Designing a minibinder against a Rhodospirillales cold-shock protein

The target is a cold-shock protein from Rhodospirillales, a member of a family of small proteins that bind single-stranded nucleic acids.

Target sequence, possibly one domain of the protein: MLEGTVKWYNMKKGYGFIQSEANVKDIFIHATLLQKSGLKRLLPGQKVRFEIYDDKGRPAAENVEIINQ

Starting design, an 87-residue minibinder: SNEEREMSRRADKIYDTKYEKEYKKMKKNPKVSKKRMKKFFKIGLETIRVVFKGFSEKRVREYAKVNADILVENIKEDLAEEAAANQ

The site on the target includes strands bearing the aromatic residues Y15, F17, F28, H30 and Y53, along with D55 and R58. Beside them are a short helix carrying A31, T32, L33, Q35 and K36, and loops containing K12, K13, K40 and K56. The binder meets this surface with three helices and the loop between helices 2 and 3.

All structures and binding effects here are computed and would still need testing by experiment. Each trial mutates the running best, initially the starting design, and is compared with it.

1. Y23F in helix 1 and L71I in helix 3 together are predicted to weaken binding greatly. Both original residues only graze target K12, and the variant has no reliable pose. Losing a hydroxyl or adding a β-branched side chain may disturb the binder's own packing, but the two effects cannot be separated.

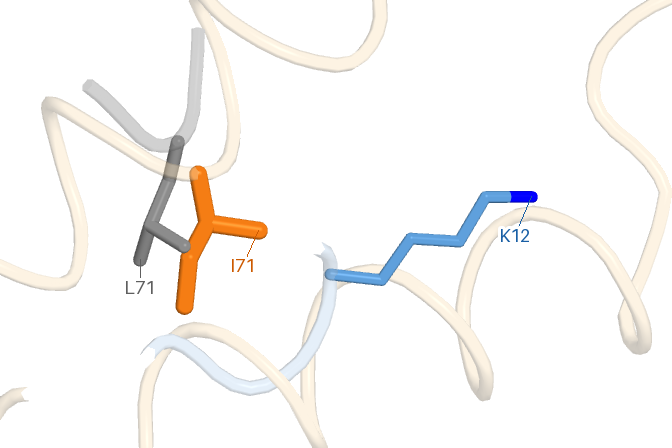
L71I near target K12, with the variant overlaid on the earlier pose; in close-ups the old side chain is gray, the new one orange and target residues blue. These views use one predicted model apiece and draw its polar contacts as dashes; the text follows the consensus of the predictions, so the two can differ.

2. N67D, in helix 3, is predicted to strengthen binding. Asparagine packs against target H30 and hydrogen-bonds to it, while aspartate keeps only the hydrogen bond. A carboxylate may be the better partner for histidine on this lysine-rich surface. Binder D12 also gains packing on target K13, and this variant becomes the running best.

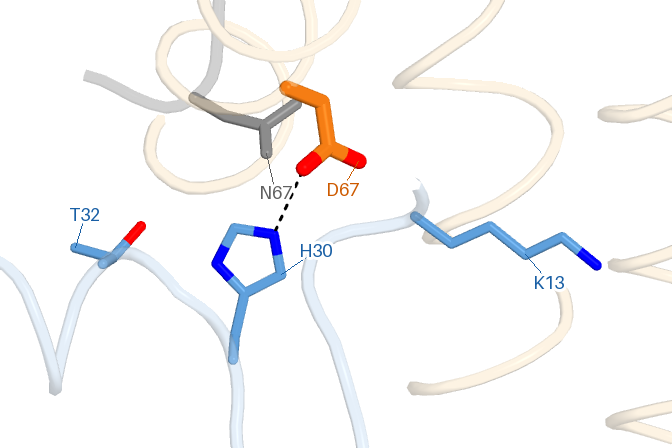
N67D with target K13, H30 and T32.

3. With G44A in helix 2, predicted binding weakens. Neither residue makes steady contact with the target, yet binder D12 loses contacts with target K13 and Y15, and binder D16 loses its salt bridge to K13. The added methyl group may act indirectly, by altering how the helices fit together.

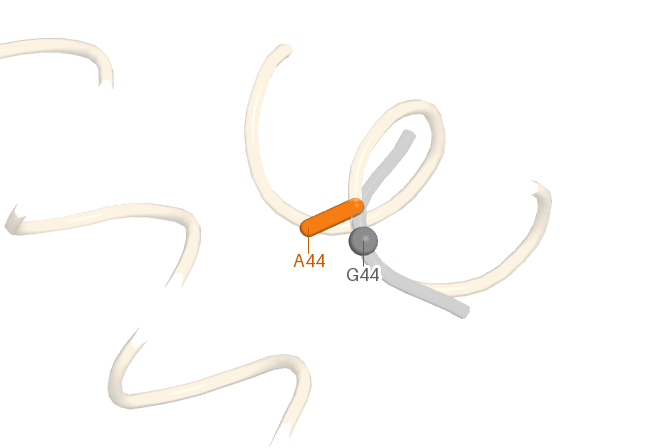
G44A, with no target residue close enough to draw.

4. A11M, in helix 1, is predicted to strengthen binding greatly. Alanine scarcely reaches target Y15, whereas methionine packs against it, probably because a long, flexible nonpolar chain can cover an exposed aromatic ring. The pose shifts: binder E20 forms a salt bridge with target K12, and binder V51 gains packing on target H30 and a backbone hydrogen bond to R58. Some contacts of binder D12 and D16 are lost, but A11M joins N67D in the running best.

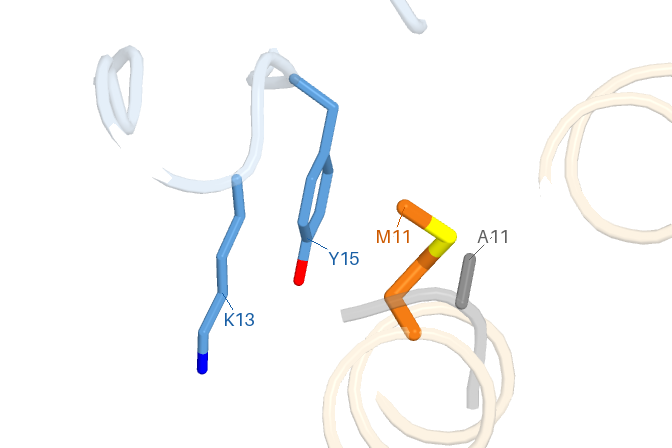
A11M with target K13 and Y15, the old binder overlaid on the new pose.

5. Combining D12L in helix 1 with V66I in helix 3 weakens predicted binding. Leucine gives up the aspartate's salt bridge to target K13 and finds no steady replacement. Isoleucine keeps the valine's packing on target T32 and Q35 and also reaches K36. The lost charge pair is a plausible cause, though neither mutation is tested alone.

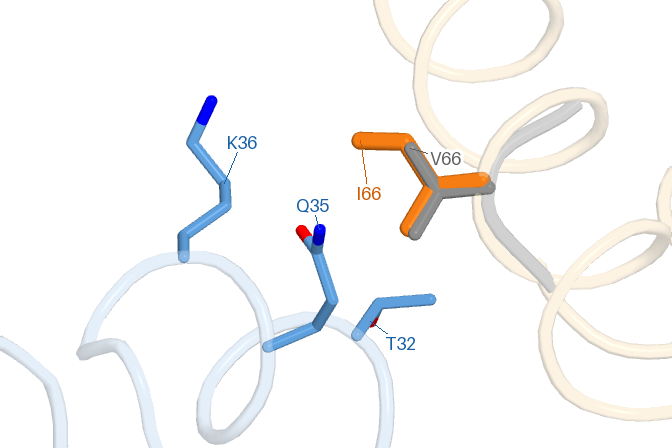
V66I with target T32, Q35 and K36.

6. V66G is predicted to weaken binding. Valine rests on T32 and Q35 of the target helix, and glycine hardly reaches either. Removing the side chain probably costs both interface packing and stability in binder helix 3, since glycine favors helices poorly.

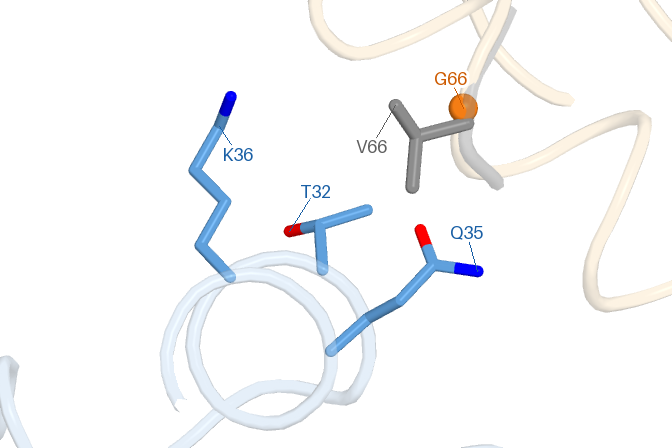
V66G with target T32, Q35 and K36.

7. N86E, near the end of helix 3, leaves predicted binding essentially unchanged. Neither side chain has a steady target contact, so the added negative charge appears to have no partner. The running best keeps asparagine.

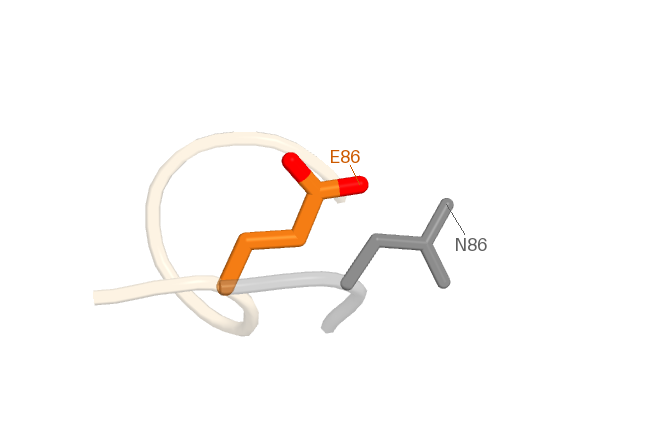
N86E, with no target residue close enough to draw.

8. The pair V50L in helix 2 and E77M in helix 3 is predicted to weaken binding. Leucine loses the valine's marginal contact with target R58, and methionine cannot replace the glutamate's salt bridge to target K40. The pose shifts, also separating binder E20 from target K12 and binder V51 from target F28. Lost charge pairing may contribute, but either mutation could be responsible.

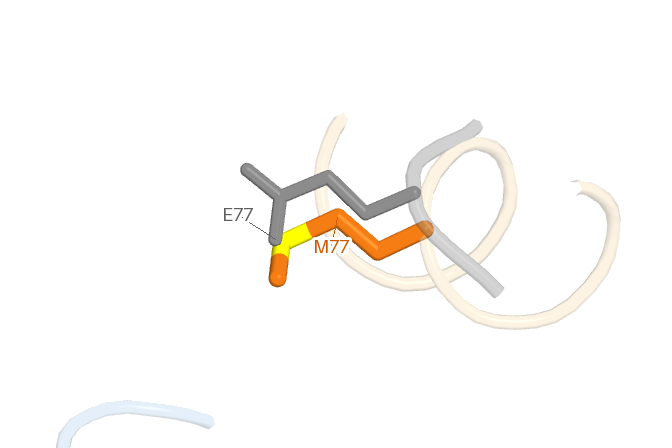
E77M, with the old binder overlaid on the new pose and no target residue close enough to draw.

9. For G54D, in the loop after helix 2, the prediction is weaker binding. Aspartate retains the glycine's backbone hydrogen bond to target D55 and adds packing and a salt bridge with K56. However, it also sits close to the negative charge of target D55. That repulsion, or the loss of glycine's backbone freedom, may outweigh the new attraction.

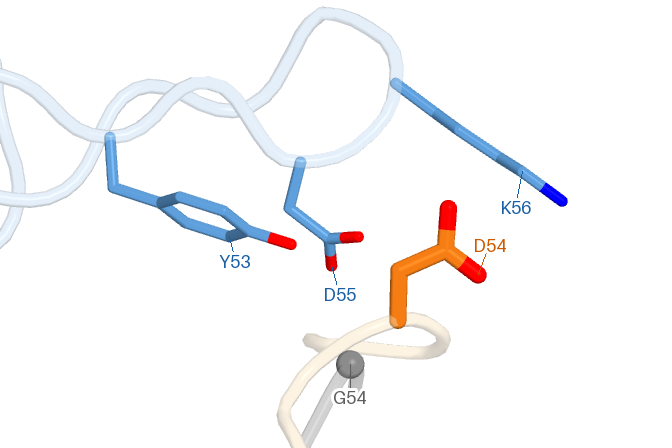
G54D with target Y53, D55 and K56.

10. F55I in the loop and Y63I in helix 3 are together predicted to weaken binding sharply. The binder's phenylalanine packs on target Y53, a contact that isoleucine loses. Its tyrosine spans target T32, L33 and K36, while the replacement reaches only T32. Both rings seem to cover surface that a smaller, branched side chain cannot, although their separate contributions are unknown.

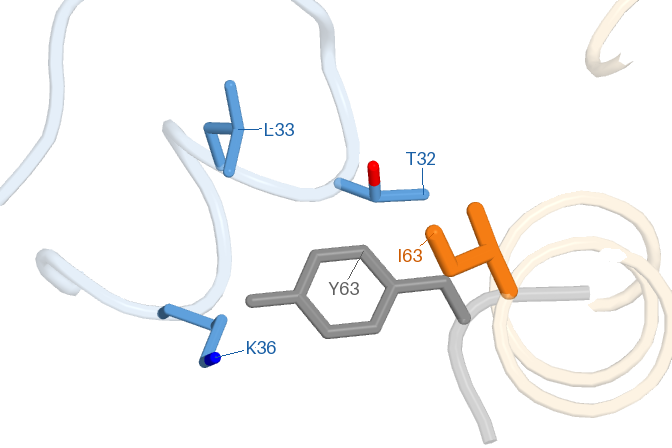
Y63I with target T32, L33 and K36.

11. G44A paired with the loop mutation K53P has little effect on predicted binding. Binder position 44 again makes no steady target contact. Proline, which has no backbone NH, loses the lysine's backbone hydrogen bond to target D55 and instead packs on K56. It may offset a cost from G44A, but trial 3 used a different background, so this is uncertain. Neither mutation is kept.

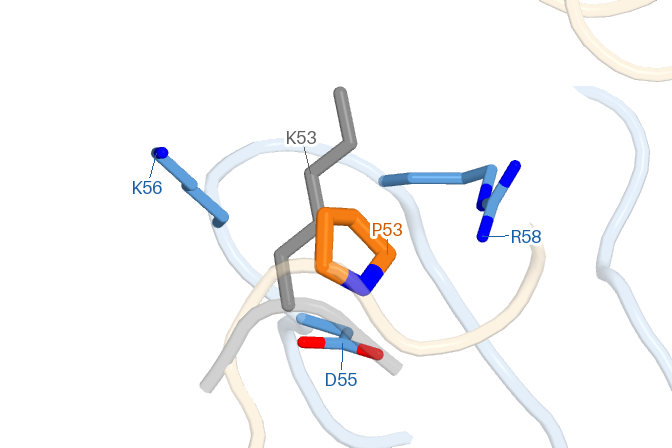
K53P with target D55, K56 and R58.

12. Making K53R and F55V together in the loop brings a large drop in predicted binding. Arginine keeps the backbone hydrogen bond to target D55 and packs on R58, but this brings positive charges close together. Valine still touches target Y53, with less surface to offer than phenylalanine. Repulsion and reduced packing could both contribute.

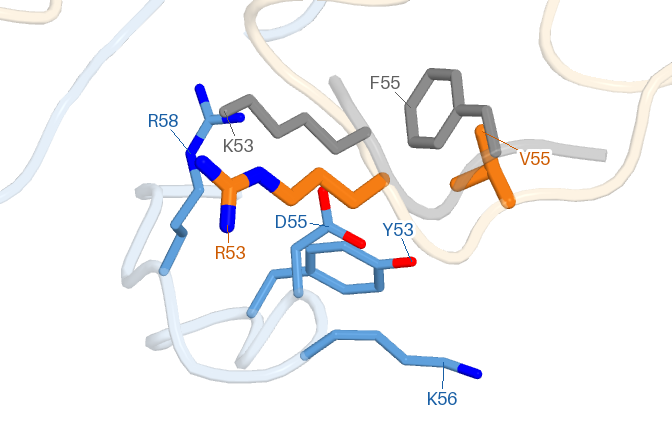
K53R and F55V with target Y53, D55, K56 and R58.

13. M7S in helix 1, combined with K53W in the loop, is predicted to strengthen binding. Serine gives up the methionine's packing on target Y15 and F28 and only brushes R58, while binder S8 now packs on Y15 and M11 extends to F28. Tryptophan preserves the backbone hydrogen bond to target D55 and lies against K56 and R58, whose long, cationic side chains suit an aromatic ring. This trial cannot divide the credit, and both mutations enter the running best.

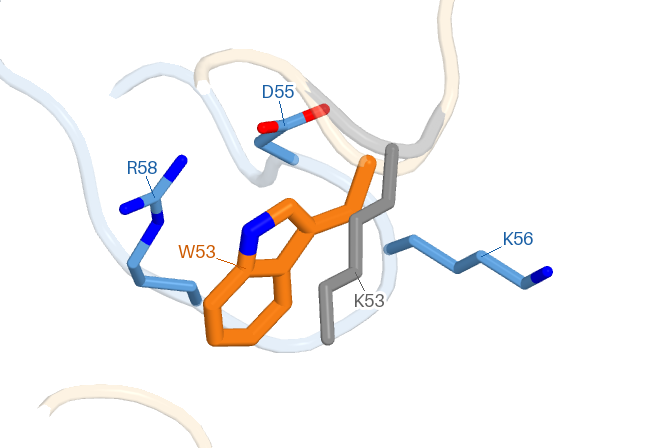
K53W with target D55, K56 and R58.

14. F55Y, in the loop, is predicted to weaken binding substantially. Tyrosine still packs on target Y53 and additionally touches G57, but binder M11 loses target F28, and binder V51 loses target H30. The hydroxyl may be hard to accommodate without displacing other contacts. Every variant tried at binder position 55 is consistent with a close fit for phenylalanine.

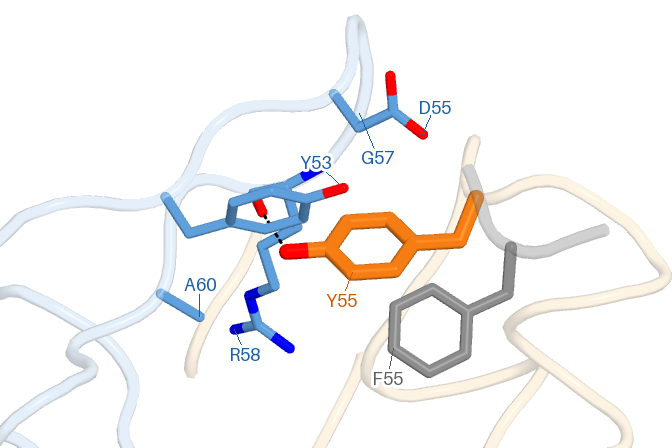
F55Y with target Y53, D55, G57, R58 and A60.

15. Restoring methionine with S7M greatly weakens predicted binding. Where serine just brushes target R58, methionine packs on F17, F28 and R58. Yet binder S8 loses its packing on target Y15, M11 on F28, and D12 on K13. The methionines may compete for the same aromatic patch. This reversal shows that the model favors serine when binder W53 is present, and it leaves the benefit of W53 itself unproven.

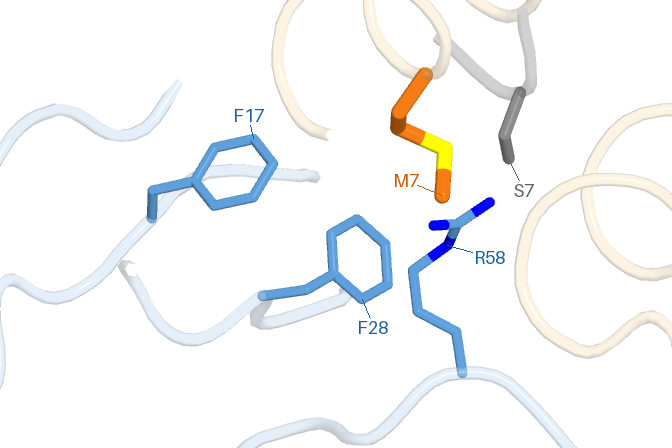
S7M with target F17, F28 and R58.

16. Y19I, in helix 1, is predicted to weaken binding. Tyrosine only grazes target K12, and isoleucine has no steady contact. Nearby, binder Y15 loses its hydrogen bond to the backbone of target K13, and binder D16 loses its salt bridge to the same lysine. The ring may help hold this stretch of helix in position.

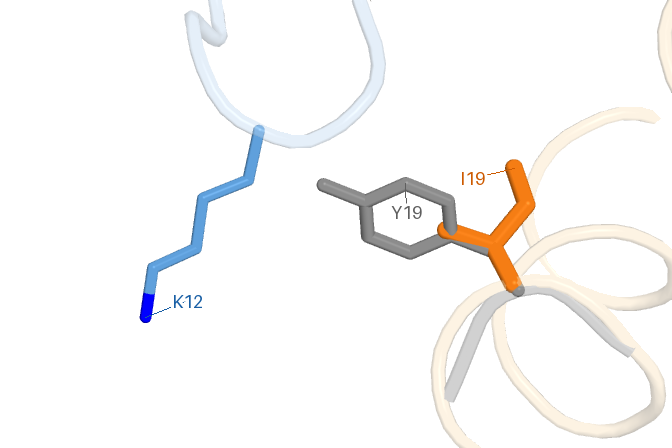
Y19I with target K12.

17. With the loop mutation F52Y, predicted binding weakens greatly. Phenylalanine packs on target L33 and D55, whereas tyrosine leaves both and contacts A60. A hydroxyl in this snug setting may force the ring to move, and a new salt bridge between binder R59 and target E62 does not compensate.

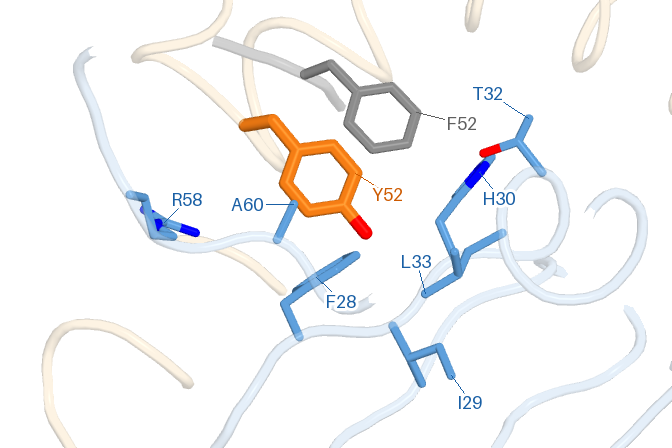
F52Y with target F28, I29, H30, T32, L33, R58 and A60.

The best design overall is that of trial 13, carrying M7S, A11M, K53W and N67D. Its modelled interface is confident, and it is predicted to bind far more strongly than the starting design.

Final sequence: SNEERESSRRMDKIYDTKYEKEYKKMKKNPKVSKKRMKKFFKIGLETIRVVFWGFSEKRVREYAKVDADILVENIKEDLAEEAAANQ

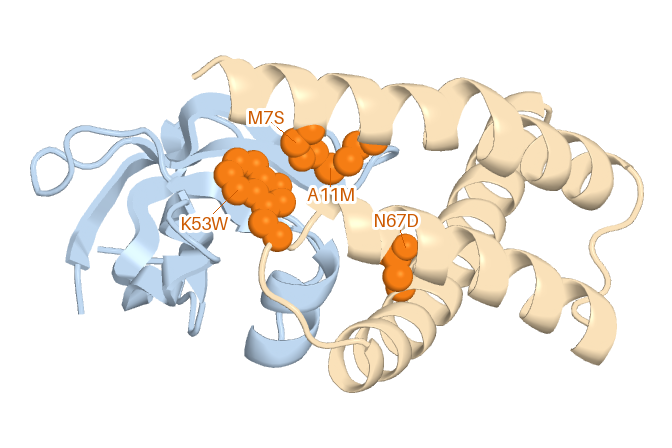
The final complex, with the target pale blue, the binder pale orange and side chains that differ from the start shown as orange spheres.

The predictions favor a binder that covers the target's aromatic strands with well-fitted nonpolar groups. Binder M11 lies across target Y15 and F28, with a small serine at binder position 7, and binder V51 packs on target F28 and H30. In the binder's loop, phenylalanine is favored at 52 and 55, and glycine at 54. Binder W53 fits against target K56 and R58, while the loop's backbone hydrogen-bonds to target D55.

Against the target helix, the favored design uses the ring of Y63 and the nonpolar chains of V66 and I70. Aspartate is preferred to asparagine at binder position 67, although in the final model it packs on target T32 and no longer shows the hydrogen bond to H30. Acidic binder residues pair with the surrounding positive charges: E4 with target R58, D12 and D16 with K13, E20 with K12, and E77 with K40.

The predictions argue against hydroxyls on the binder's loop phenylalanines, crowding at position 7, removing the side chain at 66 and replacing Y19 with isoleucine. Less certainly, they also discourage giving up salt bridges or placing like charges beside target D55 and R58.